# Nanobody substitutions against a DUF3194 domain-containing protein

The target is a DUF3194 domain-containing protein from Candidatus Methanosuratincola: MPPLLSRKEIEEICLAGENAAREYVLSALDRHLIRSLNVRVTSEQSPAGLDFNADVEIQVDPIVDMDLERLAEAAADHALEVIDEKVRAKRVA

Starting nanobody, numbered sequentially along its chain: QVQLQESGGGLVQAGGSLRLSCAASGNIGSNDEMGWYRQAPGKEREFVASITWSGSADYADSVKGRFTISRDNAKNTVYLQMNSLKPEDTAVYYCAVNRFVRGRSYSLYQYWGQGTQVTVSS

Structure prediction before any mutation:
Amino acid sequence: MPPLLSRKEIEEICLAGENAAREYVLSALDRHLIRSLNVRVTSEQSPAGLDFNADVEIQVDPIVDMDLERLAEAAADHALEVIDEKVRAKRVA
Amino acid sequence: QVQLQESGGGLVQAGGSLRLSCAASGNIGSNDEMGWYRQAPGKEREFVASITWSGSADYADSVKGRFTISRDNAKNTVYLQMNSLKPEDTAVYYCAVNRFVRGRSYSLYQYWGQGTQVTVSS
Repeated sequence: MPPLLSRKEIEEICLAGENAAREYVLSALDRHLIRSLNVRVTSEQSPAGLDFNADVEIQVDPIVDMDLERLAEAAADHALEVIDEKVRAKRVA
Repeated sequence: QVQLQESGGGLVQAGGSLRLSCAASGNIGSNDEMGWYRQAPGKEREFVASITWSGSADYADSVKGRFTISRDNAKNTVYLQMNSLKPEDTAVYYCAVNRFVRGRSYSLYQYWGQGTQVTVSS
């Protein structure tokens, strides 16, 4: 069976997911307090299926007192939510 | 694993109707979308219709108003009512299940039936 999504479509979806995660973090933290923000969405397509992973790493000024692991997990989850929306839209178009 | 069995295909005159059925064996749940695709000789497989667990349906433009998809979640079965059939509807019709899994990652699994032939004569 041919793959459901093209390489170009998968790349577009990955970029959308990355942008979504980045925007999620920036809505929660002032930019000047962020020392680094690394967002990476990767994909793998096989005969059995299509997988996406989102990884978010945040380093901030020591003055910041918040649970960064929870923020990074929430941002990654939001990326996957946007990915789900895009995958569903592409399947019927 | 999900196994799919289509039925209801056949030969029909233009303007006629057919109803396709697809029974799924295995666990089908609320994260599983069921649908129909078709492939005519010499053409790429194309989307026809899909339906979510909750009953929300989508259709290809070429079949809107003529085809209706429905599902019976208790029976793990999806149906395609095809009315006002045209010769261009001639194709092998494939049932599909799309399983969306979200956890620490996101996965889409696709399962396909063997296909059923629909032939519409002029």

All structures and binding effects here, however plausible, are computed rather than measured.

## S105N

Is the S105N candidate predicted to bind less well than the starting design, our first baseline?

Prediction: No, about as well. In the binder's CDR3 loop, Ser105 only grazes target Phe52, Asn53 and Leu80. The longer asparagine rests against Asn53, but brings no clear benefit and is not kept.

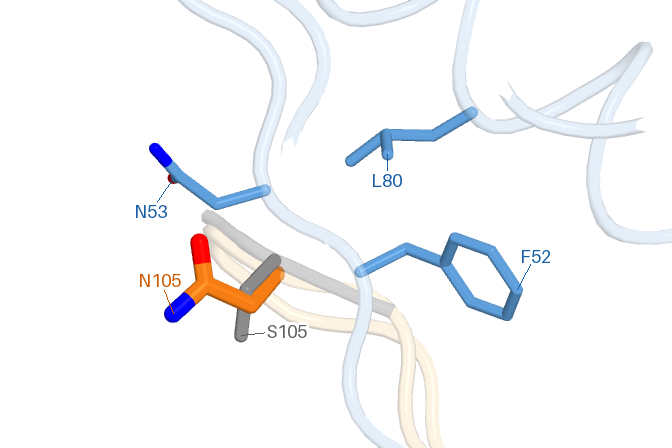
S105N, with the old side chain gray, the new one orange, and target Phe52, Asn53 and Leu80 blue. The close-ups each come from a single predicted structure, whose polar contacts are dashed; the text counts only contacts that most of the models share.

## S105D

With S105D, would you expect a stronger or weaker binder?

Prediction: Stronger. Aspartate also settles against target Asn53, while binder Tyr37 and Tyr59 gain hydrogen bonds to target Val92 and Arg91, respectively. Since the similarly shaped asparagine is no improvement, the negative charge or these distant adjustments may be responsible. S105D joins the baseline.

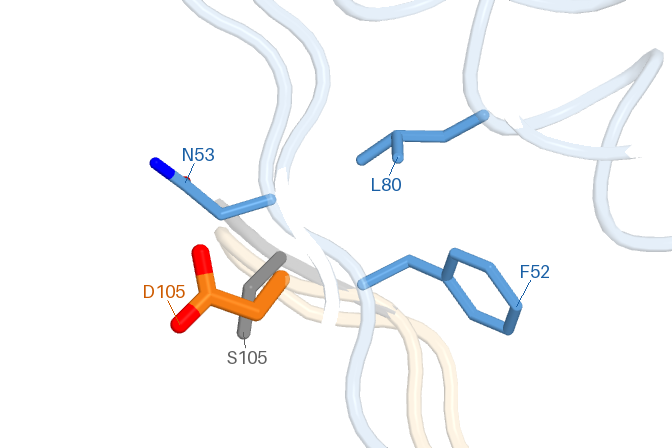
S105D beside target Phe52, Asn53 and Leu80.

## F100T

Is the F100T candidate predicted to bind more strongly?

Prediction: No, far more weakly. Phe100 in CDR3 lies against Val87 and Arg88 on a target helix. With threonine, the nanobody cannot be placed reliably, suggesting that a small branched side chain cannot replace the ring's broad surface.

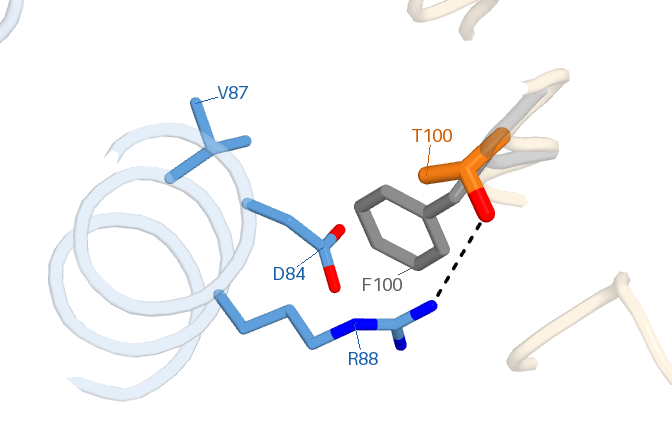
F100T near target Asp84, Val87 and Arg88.

## N98F

Is N98F expected to bind less well than the baseline?

Prediction: No, about as well. Asn98 in CDR3 hardly reaches target Val92, whereas phenylalanine meets target Leu4 and Arg91. Binder Glu33 gains salt bridges to target Arg88 and Arg91, but binder Tyr37 loses target Val92 and Ala93. These changes may cancel, and the baseline stands.

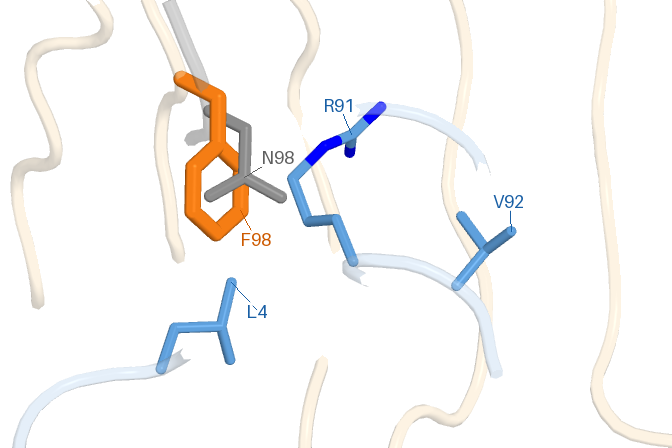
N98F among target Leu4, Arg91 and Val92.

## Y106M

Would you expect Y106M to strengthen or weaken binding?

Prediction: Weaken it greatly. Tyr106 in CDR3 pairs its backbone with target Phe52, nestles against Phe52, Ile83, Asp84 and Val87, and hydrogen-bonds to Asp84. It thus spans a target strand and helix. Methionine gives no dependable binding arrangement, plausibly because it lacks both ring and hydroxyl.

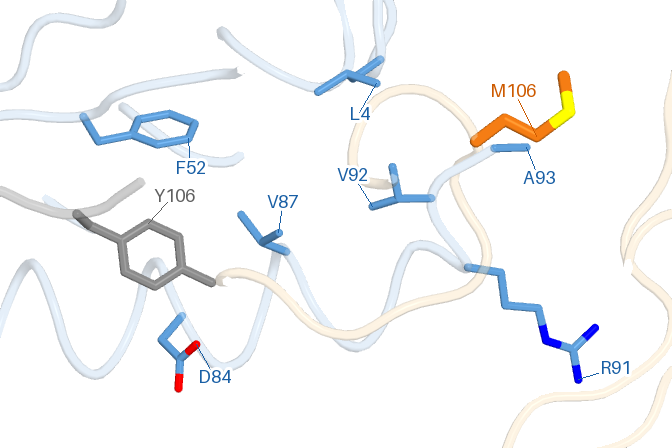
Y106M laid onto the baseline pose, with target residues including Phe52, Asp84 and Val87.

## R102L

Does R102L improve predicted binding?

Prediction: No, it appears much weaker. Arg102 in CDR3 forms a salt bridge with target Asp77, hydrogen-bonds to its backbone and lies along target Leu80 and Glu81. Leucine leaves the complex uncertain, probably because a nonpolar side chain cannot complement this acidic stretch of helix.

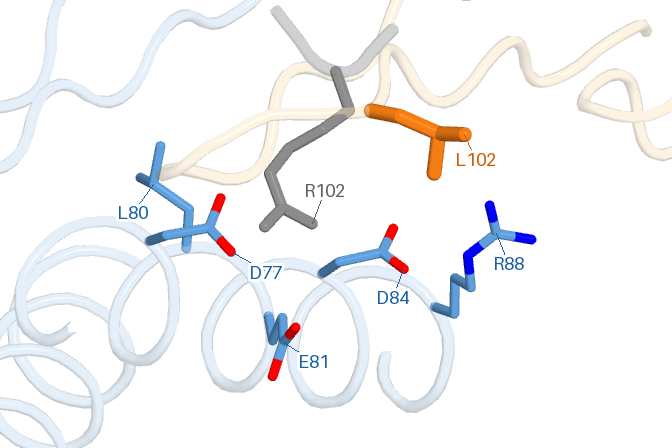
R102L laid onto the baseline pose, near target Asp77, Leu80 and Glu81.

## Q110E

Is the Q110E candidate predicted to bind less well than the baseline?

Prediction: No, it binds better. Gln110 in CDR3 touches target Leu4 and hydrogen-bonds to the backbone of target Val92. Glutamate keeps the Leu4 contact and bonds to that residue's backbone instead, where a carboxylate is well suited to accept a hydrogen bond.

Binder Tyr37 also shifts from target Val92 and Ala93 to Leu4, and binder Glu33 gains salt bridges to target Arg88 and Arg91, so the benefit may be spread out. Q110E joins S105D in the baseline.

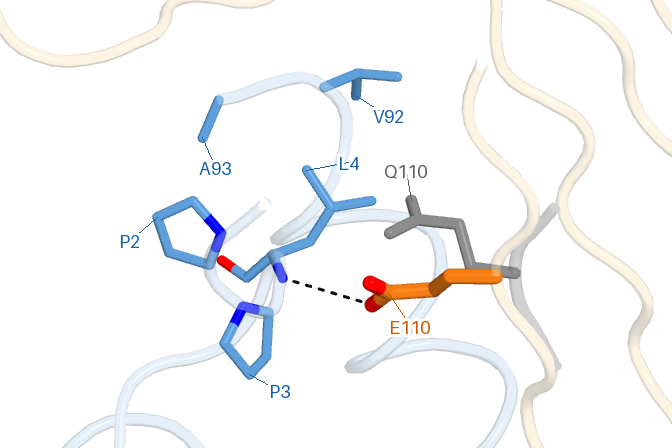
Q110E with target Pro2, Pro3, Leu4, Val92 and Ala93.

## Y106F

With Y106F, would you predict a stronger or weaker binder?

Prediction: Far weaker. Binder Tyr106 loses only its hydroxyl, yet no convincing complex emerges. Phenylalanine could in principle cover the same hydrophobic surface, so the hydrogen bond to target Asp84 looks important.

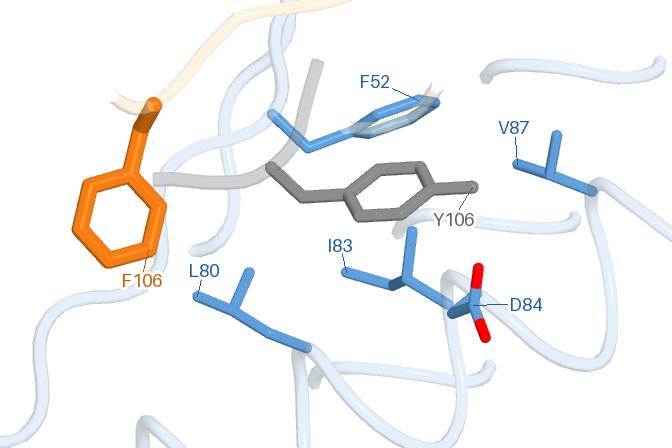
Y106F laid onto the baseline pose, among target Phe52, Leu80, Ile83, Asp84 and Val87.

## F100Q

Is F100Q expected to bind more strongly?

Prediction: No, much more weakly. Binder Phe100 now rests on target Arg88 and Arg91, whose flat ends and long stems suit an aromatic neighbor. Glutamine reaches farther than threonine but also yields no trustworthy placement, suggesting that length is not enough.

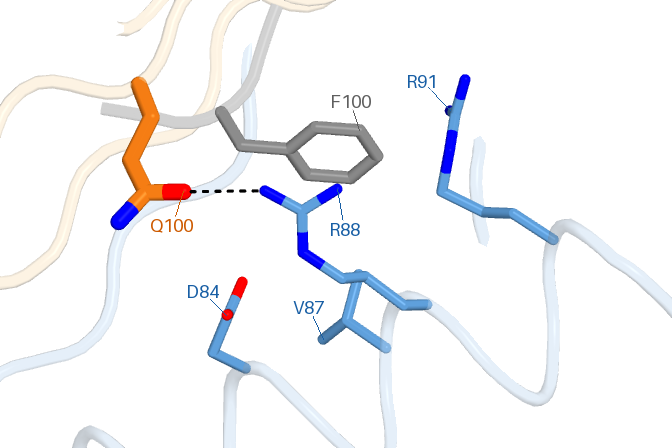
F100Q beside target Asp84, Val87, Arg88 and Arg91.

## W53Y

Is the W53Y candidate predicted to bind less well?

Prediction: No, about equally well. Neither Trp53 in CDR2 nor its tyrosine replacement makes lasting contact with the target, which probably explains the indifference. Tryptophan stays.

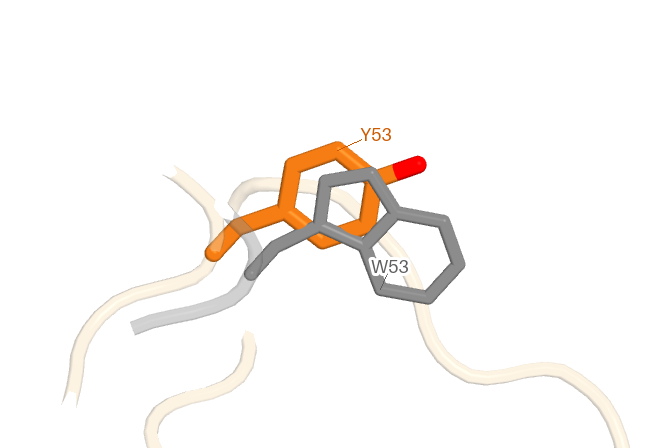
W53Y, with no target residue close enough to draw.

## F100S

Would you expect F100S to give a stronger or weaker binder?

Prediction: Much weaker. With serine at binder position 100, the nanobody has no well-defined position on the target. This tiny polar side chain presumably cannot cover target Arg88 and Arg91 as phenylalanine does.

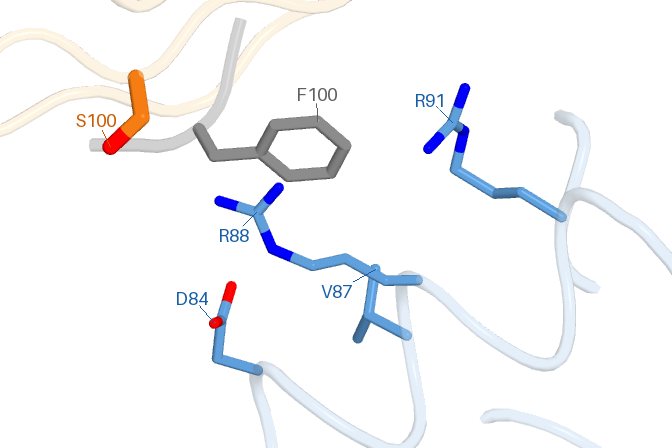
F100S laid onto the baseline pose, near target Val87, Arg88 and Arg91.

## E110L

Is the E110L candidate predicted to bind more strongly?

Prediction: No, more weakly. Leucine still touches target Leu4, adds target Gly49 and pairs its backbone with target Ala48. However, it loses binder Glu110's hydrogen bond to Leu4. Binder Arg45 also releases target Met1 and Pro2, and binder Glu33 loses its salt bridge to target Arg91. The new contacts apparently do not repay these losses, so glutamate stays.

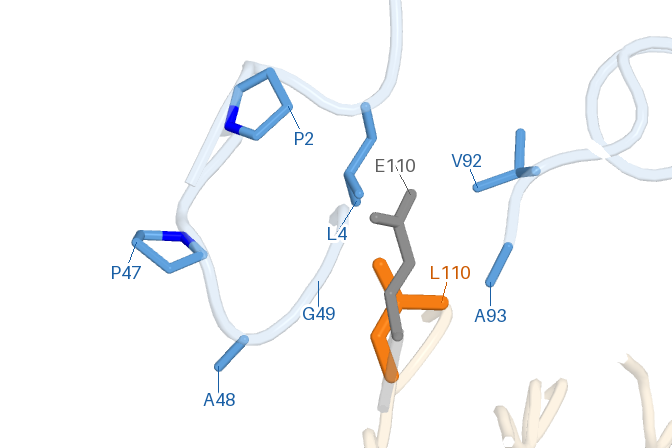
E110L with target residues including Pro2, Leu4, Ala48 and Gly49.

## Y106W

Is Y106W expected to bind less well than the baseline?

Prediction: Yes, less well, though the drop is smaller than with methionine or phenylalanine. Tryptophan preserves the backbone pairing with target Phe52 and a hydrogen bond to target Asp84. It gains target Leu50 and Leu80 but loses Ile83, while binder Phe100 and Arg102 lose touch with target Arg91 and Glu81, respectively. The larger ring may unsettle the loop, and tyrosine stays.

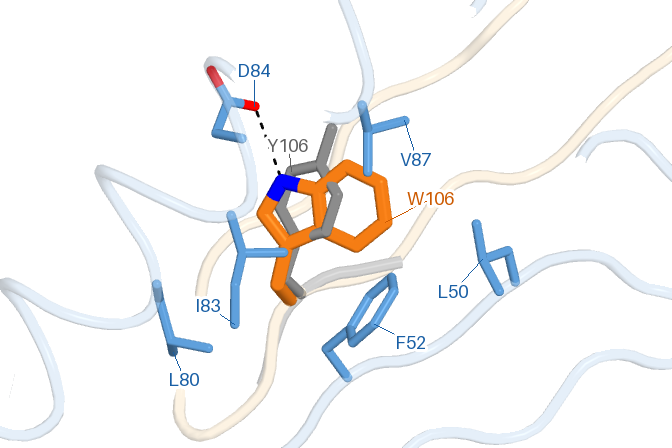
Y106W among target Leu50, Phe52, Leu80, Ile83, Asp84 and Val87.

## Y109F

With Y109F, would you predict stronger or weaker binding?

Prediction: Neither; it is comparable. Both rings at this CDR3 position lie against target Ala48 and Gly49. This hydroxyl seems dispensable, unlike that of binder Tyr106, but the substitution is not carried forward.

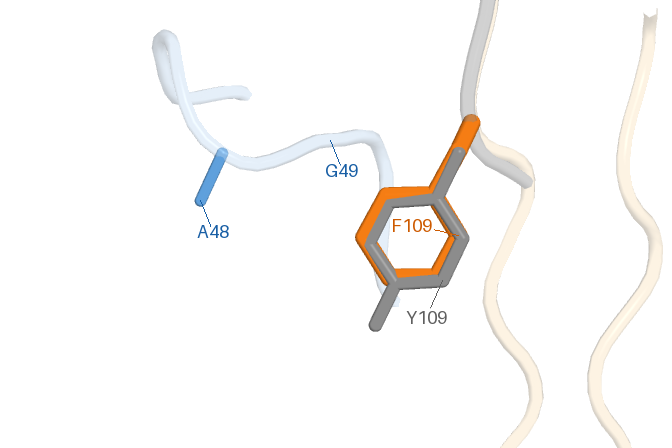
Y109F beside target Ala48 and Gly49.

## F100E

Does F100E strengthen predicted binding?

Prediction: No, it appears far weaker. Glutamate might seem a natural partner for target Arg88 and Arg91, but the candidate finds no credible fit. Opposite charge apparently cannot replace the packing of binder Phe100.

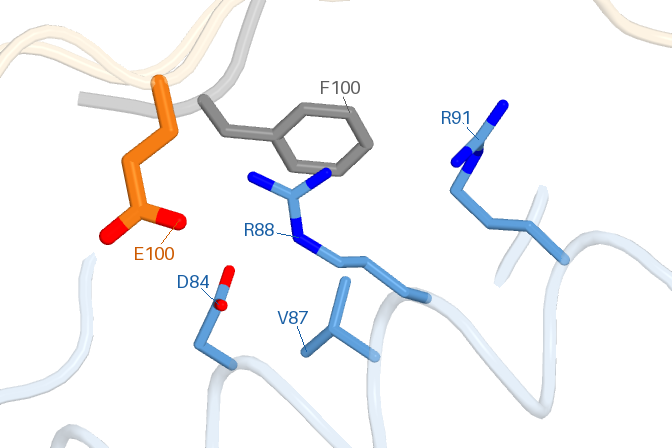
F100E laid onto the baseline pose, near target Asp84, Val87, Arg88 and Arg91.

## N98F with Glu110 present

Is N98F predicted to bind less well than the present baseline?

Prediction: No, it binds better. Binder Asn98 contacts target Arg91, while phenylalanine reaches both Arg91 and target Leu4. Binder Glu33, Leu108 and Glu110 gain packing against target Arg91, Leu50 and Pro3, respectively, although binder Tyr37, Arg45 and Trp112 give up Leu4.

The same substitution is neutral before Q110E, which suggests that its value depends on how binder Glu110 holds the target's N-terminus. N98F is kept.

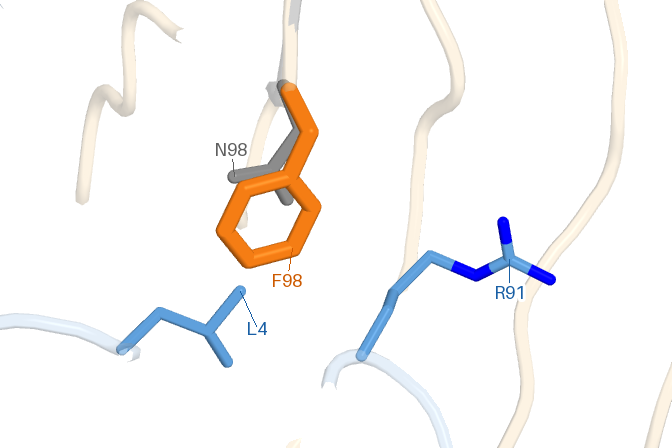
N98F with target Leu4 and Arg91.

## Y106K

Would you expect Y106K to make a stronger or weaker binder?

Prediction: Far weaker. Lysine could in principle pair with target Asp84, but no reliable complex results. A flexible charged chain is probably a poor replacement for tyrosine's ring against target Phe52, Leu80, Ile83 and Val87.

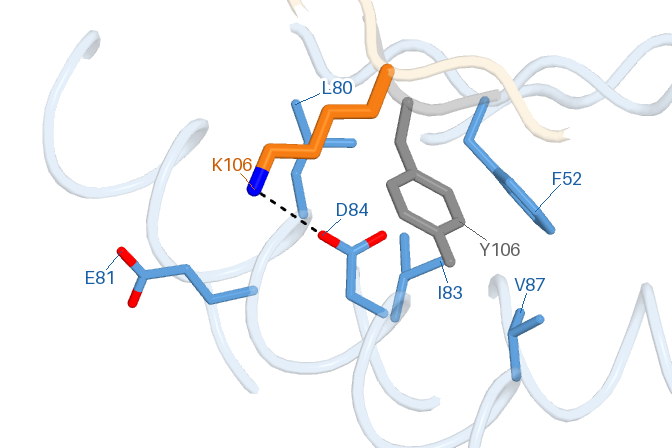
Y106K near target Phe52, Leu80, Ile83, Asp84 and Val87.

## What the predictions favor

The best design carries S105D, Q110E and N98F. Its interface is modelled with confidence, and it is predicted to bind far better than the start.

Final sequence: QVQLQESGGGLVQAGGSLRLSCAASGNIGSNDEMGWYRQAPGKEREFVASITWSGSADYADSVKGRFTISRDNAKNTVYLQMNSLKPEDTAVYYCAVFRFVRGRDYSLYEYWGQGTQVTVSS

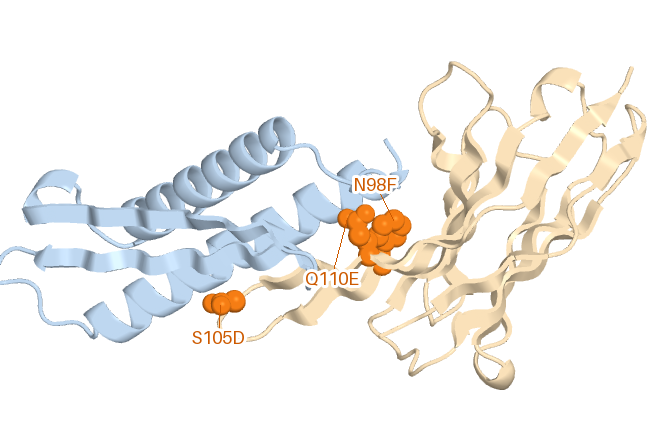
The final complex, with the target pale blue, the binder pale orange and the substituted side chains as orange spheres.

The predictions favor an interface carried by three CDR3 side chains. Phe100 supplies an aromatic face against the target helix around Arg88. Arg102 brings a positive charge to target Asp77. Tyr106 combines a ring that fits between strand and helix with a hydrogen bond to target Asp84. Alongside these, the backbones of binder Tyr106 and Leu108 pair with target Phe52 and Leu50.

Around that core, the predictions favor aspartate at binder position 105 beside target Asn53, glutamate at 110 for the backbone of target Leu4 and, with that glutamate present, phenylalanine at 98 between target Leu4 and Arg91. The aromatic swaps at binder positions 53 and 109 make little difference.

They disfavor small or polar replacements for binder Phe100, even an acidic one, and leucine in place of binder Arg102 or Glu110. At binder position 106, they argue against dropping the hydroxyl, removing the ring or enlarging it.